# A nanobody against an Archaeoglobus nucleotide modification associated domain

An arginine sits amid the helices of this site, offering both a positive charge and a long flank to lean on. The target is a nucleotide modification associated domain-containing protein from Archaeoglobus sp., and the binder is a nanobody. All structures and binding effects here come from computation, not experiment.

Target sequence: MTPQDELVDFLKGLYAEALDIVELKNTDYATDDDPLSNFRLVESLGIVETEKAIFVRLSDKYARLANFLKRGDFAVKDERVEDTVKDLINYAGILLYAIKKRKKDEEDEGELFDYNVG

Starting nanobody: QVQLVESGGGSVQAGGSLRLSCAASGKTADIDLMGWFRQAPGKEREGVAALFTQVGAAYYADSVKGRFTVSLDNAKNTVYLQMNSLKPEDTALYYCAAFSLDFFLSSSSSYQIYWGQGTQVTVSA

Numbering runs sequentially along each chain rather than following an antibody scheme. Edits are always in the nanobody, and each design is compared with the working design, the best one so far.

## 1. D32E, F52H, L105Y, S110G

D32 in CDR1 forms a salt bridge with target R57, and F52 in CDR2 rests on target V48, A53 and V56. In CDR3, L105 grazes target K25 and Y29, while S110 has no steady partner.

The design ranks lower and is dropped. It has no reliable pose, perhaps because histidine suits the hydrophobic patch poorly, though four edits share the blame.

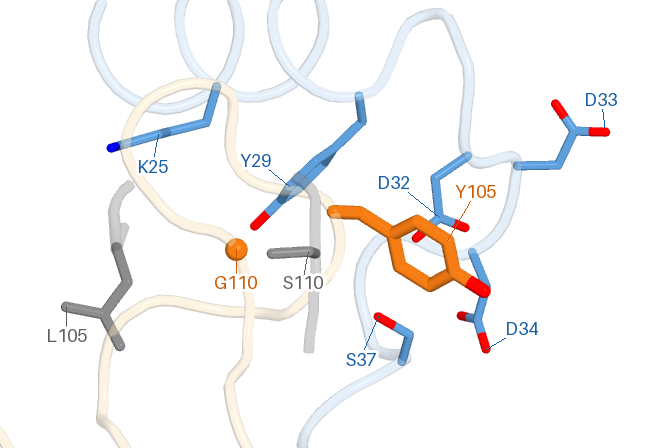
L105Y and S110G overlaid on the earlier pose near target K25 and Y29, with old side chains gray, new ones orange and target residues blue. In every panel, a dashed line is a polar contact in that particular model; the description keeps to bonds found in a majority of the models.

## 2. S106R

S106 in CDR3 only brushes target K25. Arginine here is predicted to improve binding and is kept. It forms salt bridges with target D83 and D87, acids that serine is probably too short to reach. Nanobody S110 also gains contact with target Y29, while F99 loses target L45.

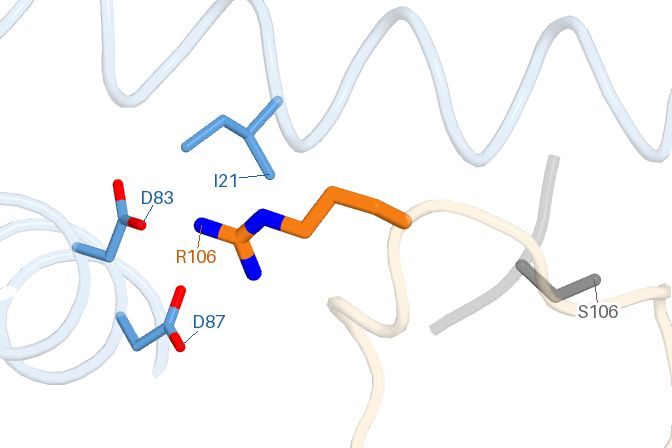
S106R with target I21, D83 and D87.

## 3. Q54E

Q54 in CDR2 lies lightly against target D60. The edit is predicted to be harmless but no help, so glutamine stays. Glutamate pairs with target R64 but also approaches the negative D60, and the two effects may cancel.

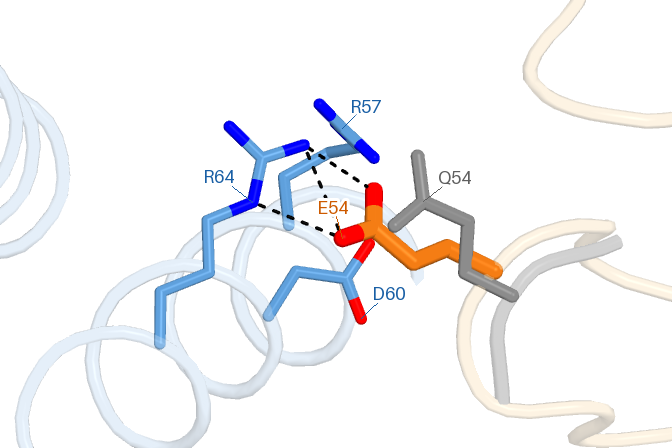
Q54E with target R57, D60 and R64.

## 4. D32H, S108P, Q112S, I113D

D32 has its salt bridge to target R57. In CDR3, S108 lacks a steady contact, Q112 skims target N38, and I113 leans on target L41.

This set ranks higher and becomes the working design. H32 hydrogen-bonds to target R57, P108 lies against target Y29, S112 stays peripheral, and D113 still touches target L41. The pose shifts, bringing nanobody F99 back to target L45. Proline may steady the loop, but no single edit can be credited.

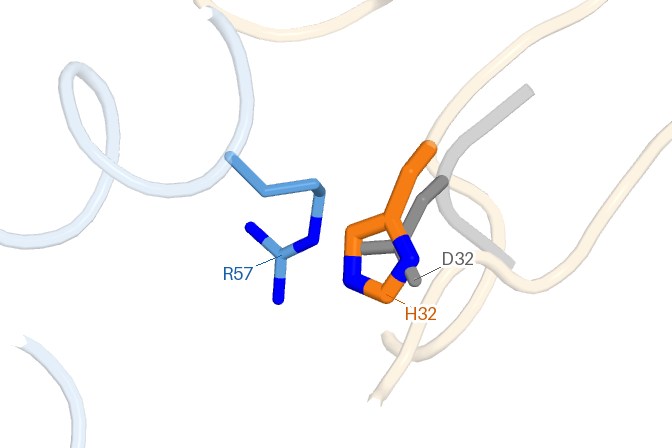
D32H with target R57.

## 5. Y59H, F103N, L105F, R106L

Y59 in CDR2 covers target I47 and V48, and F103 in CDR3 sits on target Y91 and I94. L105 makes only glancing contacts, and R106 now hydrogen-bonds through its backbone to target Y29.

Predicted binding weakens sharply, and the edits are discarded. No dependable pose emerges, plausibly because two large aromatic contacts become smaller and more polar.

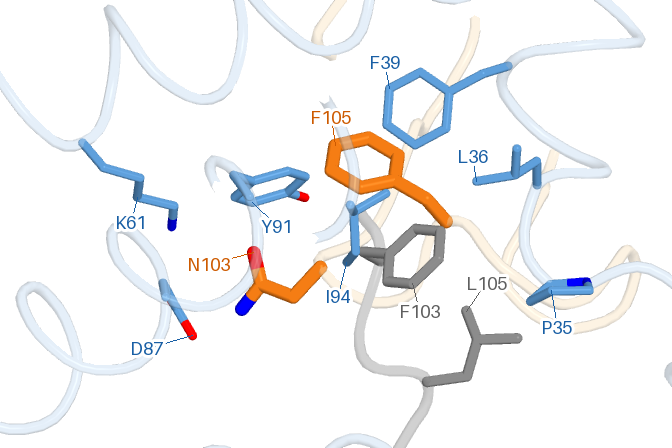
L105F and F103N overlaid on the earlier pose near target F39, Y91 and I94.

## 6. H32R, A50K, Y59R, F99W

H32 contacts target R57. A50 in CDR2 and Y59 both touch target I47, and F99 in CDR3 fits against target L41, V42 and L45.

The variant ranks far lower, has no trustworthy pose and is dropped. Positive charges on a greasy patch and beside R57 are likely liabilities, as is tryptophan's bulk.

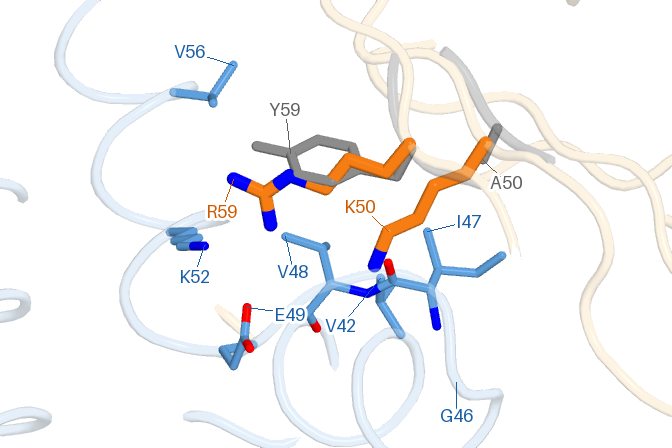
Y59R and A50K overlaid on the earlier pose near target I47, V48 and K52.

## 7. F52D, F104H, R106W, P108I

F52 occupies its hydrophobic patch, F104 in CDR3 touches target I21, and R106 and P108 meet target Y29.

This is expected to be a much weaker binder and is set aside. The model cannot place it with confidence, and putting aspartate against target V48, A53 and V56 is one likely cause.

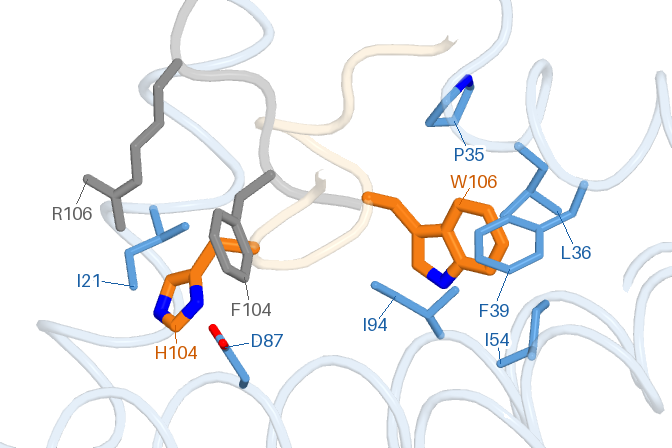
R106W and F104H overlaid on the earlier pose near target I21, F39 and I94.

## 8. S107G

The backbone of S107 in CDR3 hydrogen-bonds to target Y29. Glycine ranks about level, so serine remains. G107 merely grazes target D28 and Y29, and R106 loses its backbone bond. New contacts from nanobody F104 to target N90 and Y91 may compensate.

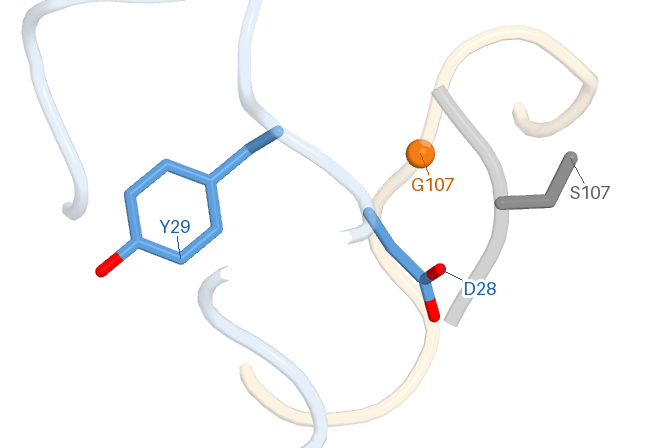
S107G with target D28 and Y29.

## 9. F52R, S100D, L101I, L105I

Alongside F52, this changes three CDR3 residues. S100 and L105 hardly touch the target, but L101 nestles among target N38, F39, V42 and R57.

The combination is predicted to impair binding severely and is rejected. With no credible pose, I can only suspect the charge at 52 or isoleucine's different branching at 101.

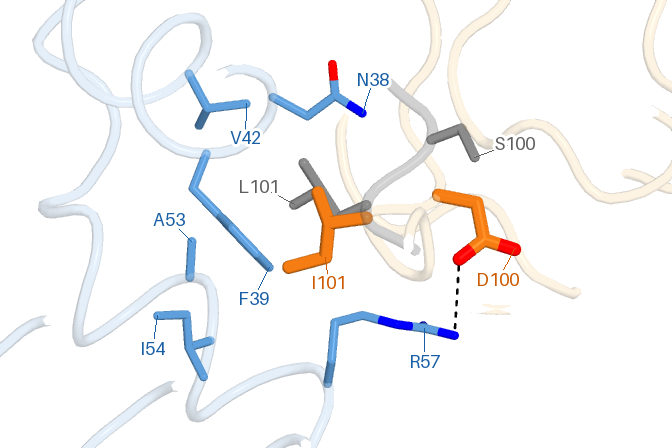
L101I and S100D with target N38, F39, V42 and R57.

## 10. P108Y

P108 rests on target Y29. Tyrosine leaves predicted binding about unchanged and is not adopted. It finds no steady partner, and nanobody residues 106 and 107 lose their backbone bonds to Y29, which suggests these contacts are dispensable.

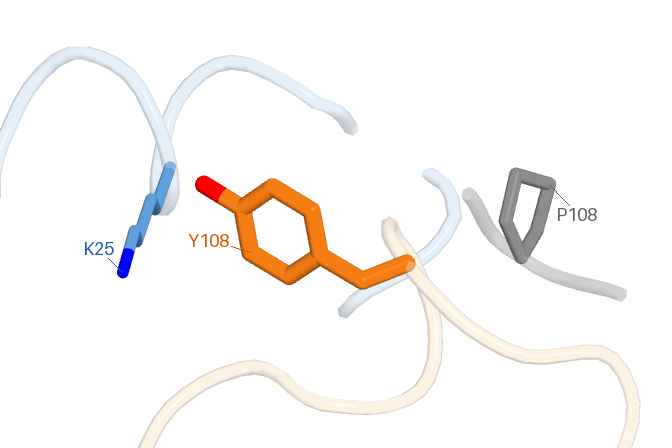
P108Y with target K25.

## 11. F52G, L101G, R106D, P108D

F52 and L101 each contact several target side chains, while R106 and P108 border target Y29.

The design ranks far lower and goes no further. Its pose is uncertain, probably because the glycines strip away two hydrophobic anchors, although the added acids may contribute.

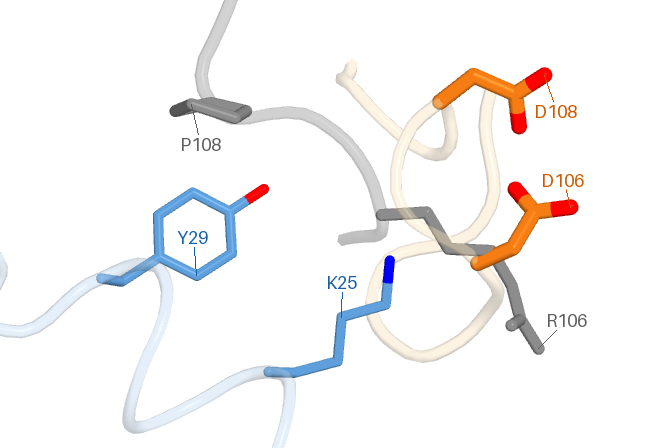
R106D and P108D with target K25 and Y29.

## 12. F99Y

F99 lies against target L41, V42 and L45. Adding one hydroxyl is predicted to be very harmful, so phenylalanine stays. Y99 touches target V42, L45 and I47 but leaves L41, and nanobody F52 loses target V48. The likely explanation is a snug, nonpolar pocket with no partner for a hydroxyl.

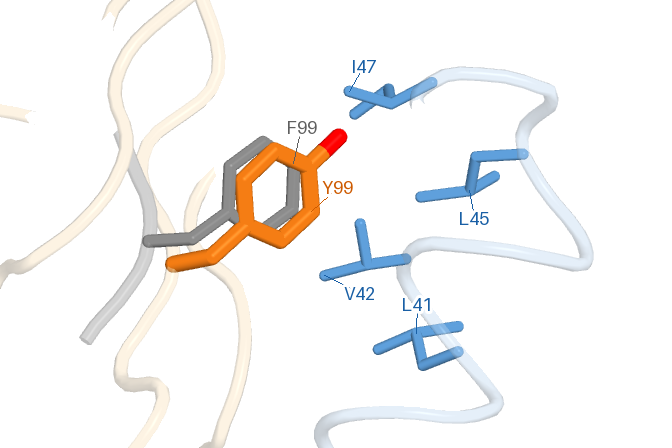
F99Y with target L41, V42, L45 and I47.

## 13. Q54E

In the current pose, Q54 rests against target D60. This time glutamate is predicted to strengthen binding and is carried forward.

It again pairs with target R64 while sitting near D60. Now the nanobody also gains backbone hydrogen bonds from framework G47 to target L45 and from V55 to target D60, and A57 reaches target V56. The shifted pose may explain the difference from design 3.

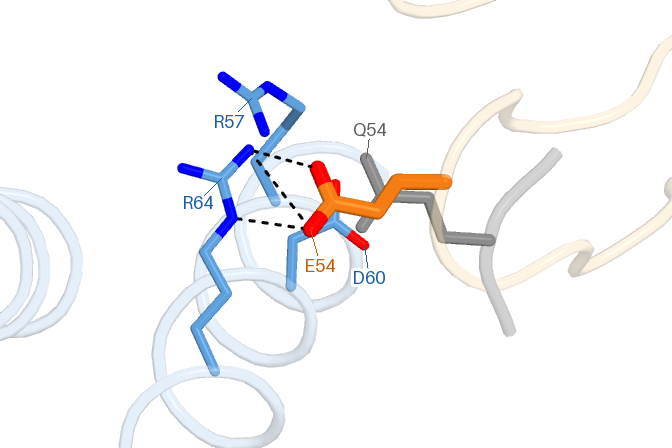
Q54E with target R57, D60 and R64.

## 14. V55I, A57G, L101F, Y111S

In CDR2, V55 has its backbone bond to target D60 and A57 touches target V56. L101 sits by target N38, F39 and R57, and Y111 in CDR3 meets target Y29.

A much weaker binder is expected, and the set is dropped. I55 contacts target S59 and D60, but G57 and S111 give up their packing. F101 stays in the pocket without the backbone bond to target R57, and F99 loses target L45. These losses may add up.

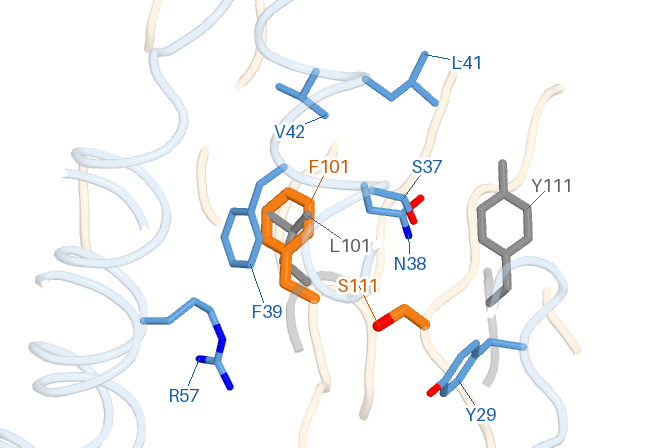
L101F and Y111S with target Y29, N38, F39, V42 and R57.

## 15. V55L, A57I, F103Y, S109D

V55 and A57 contact target D60 and V56, respectively. F103 rests on target V22, Y91 and I94, and S109 in CDR3 has no steady partner.

The design ranks higher and is kept. L55 reaches target S59 and A63, I57 retains target V56, and D109 remains free. Y103 keeps the old contacts, adds target I21, and hydrogen-bonds to target D87 and N90. Unlike at 99, the hydroxyl has polar partners available, though its contribution is not isolated.

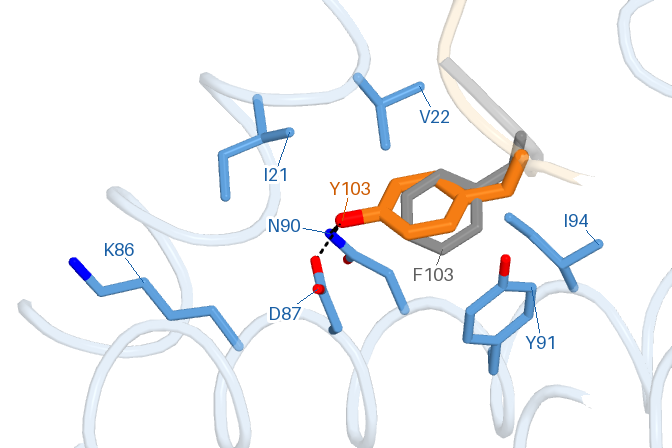
F103Y with target I21, V22, D87, N90, Y91 and I94.

## What the predictions favor

Design 15 is the best overall, ranking far above the start with a confidently predicted interface.

Final nanobody: QVQLVESGGGSVQAGGSLRLSCAASGKTADIHLMGWFRQAPGKEREGVAALFTELGIAYYADSVKGRFTVSLDNAKNTVYLQMNSLKPEDTALYYCAAFSLDYFLRSPDSYSDYWGQGTQVTVSA

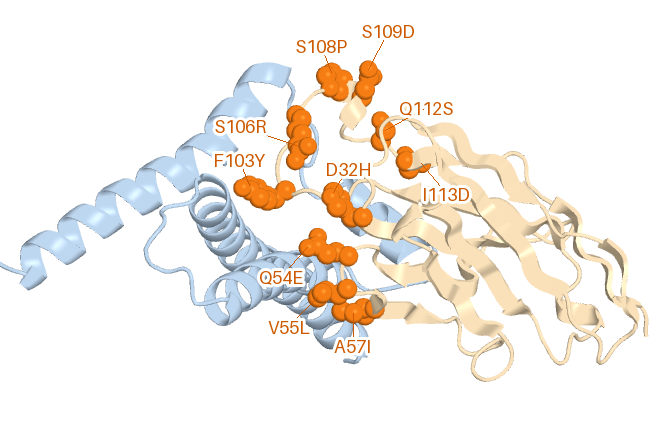
The final complex, with the target pale blue, the nanobody pale orange and side chains that differ from the start as orange spheres.

The predictions favor nonpolar cover for target L41, V42, L45, I47, V48 and V56, supplied by nanobody F99, F52, Y59 and smaller neighbors. The evidence is clearest for phenylalanine at 99. Every design replacing F52 or L101 ranks lower, but always with other edits present.

Elsewhere, the models favor matched polar groups: nanobody H32 and D102 at target R57, E54 at target R64, and Y103 at target D87 and N90. Such gains can depend on the pose. Arginine at 106 helps when introduced, yet its salt bridges are absent from the final model.

Positions 107 and 108 tolerate the single edits tried. Avoid a hydroxyl at 99, and be wary of charges or glycines in place of the hydrophobic anchors.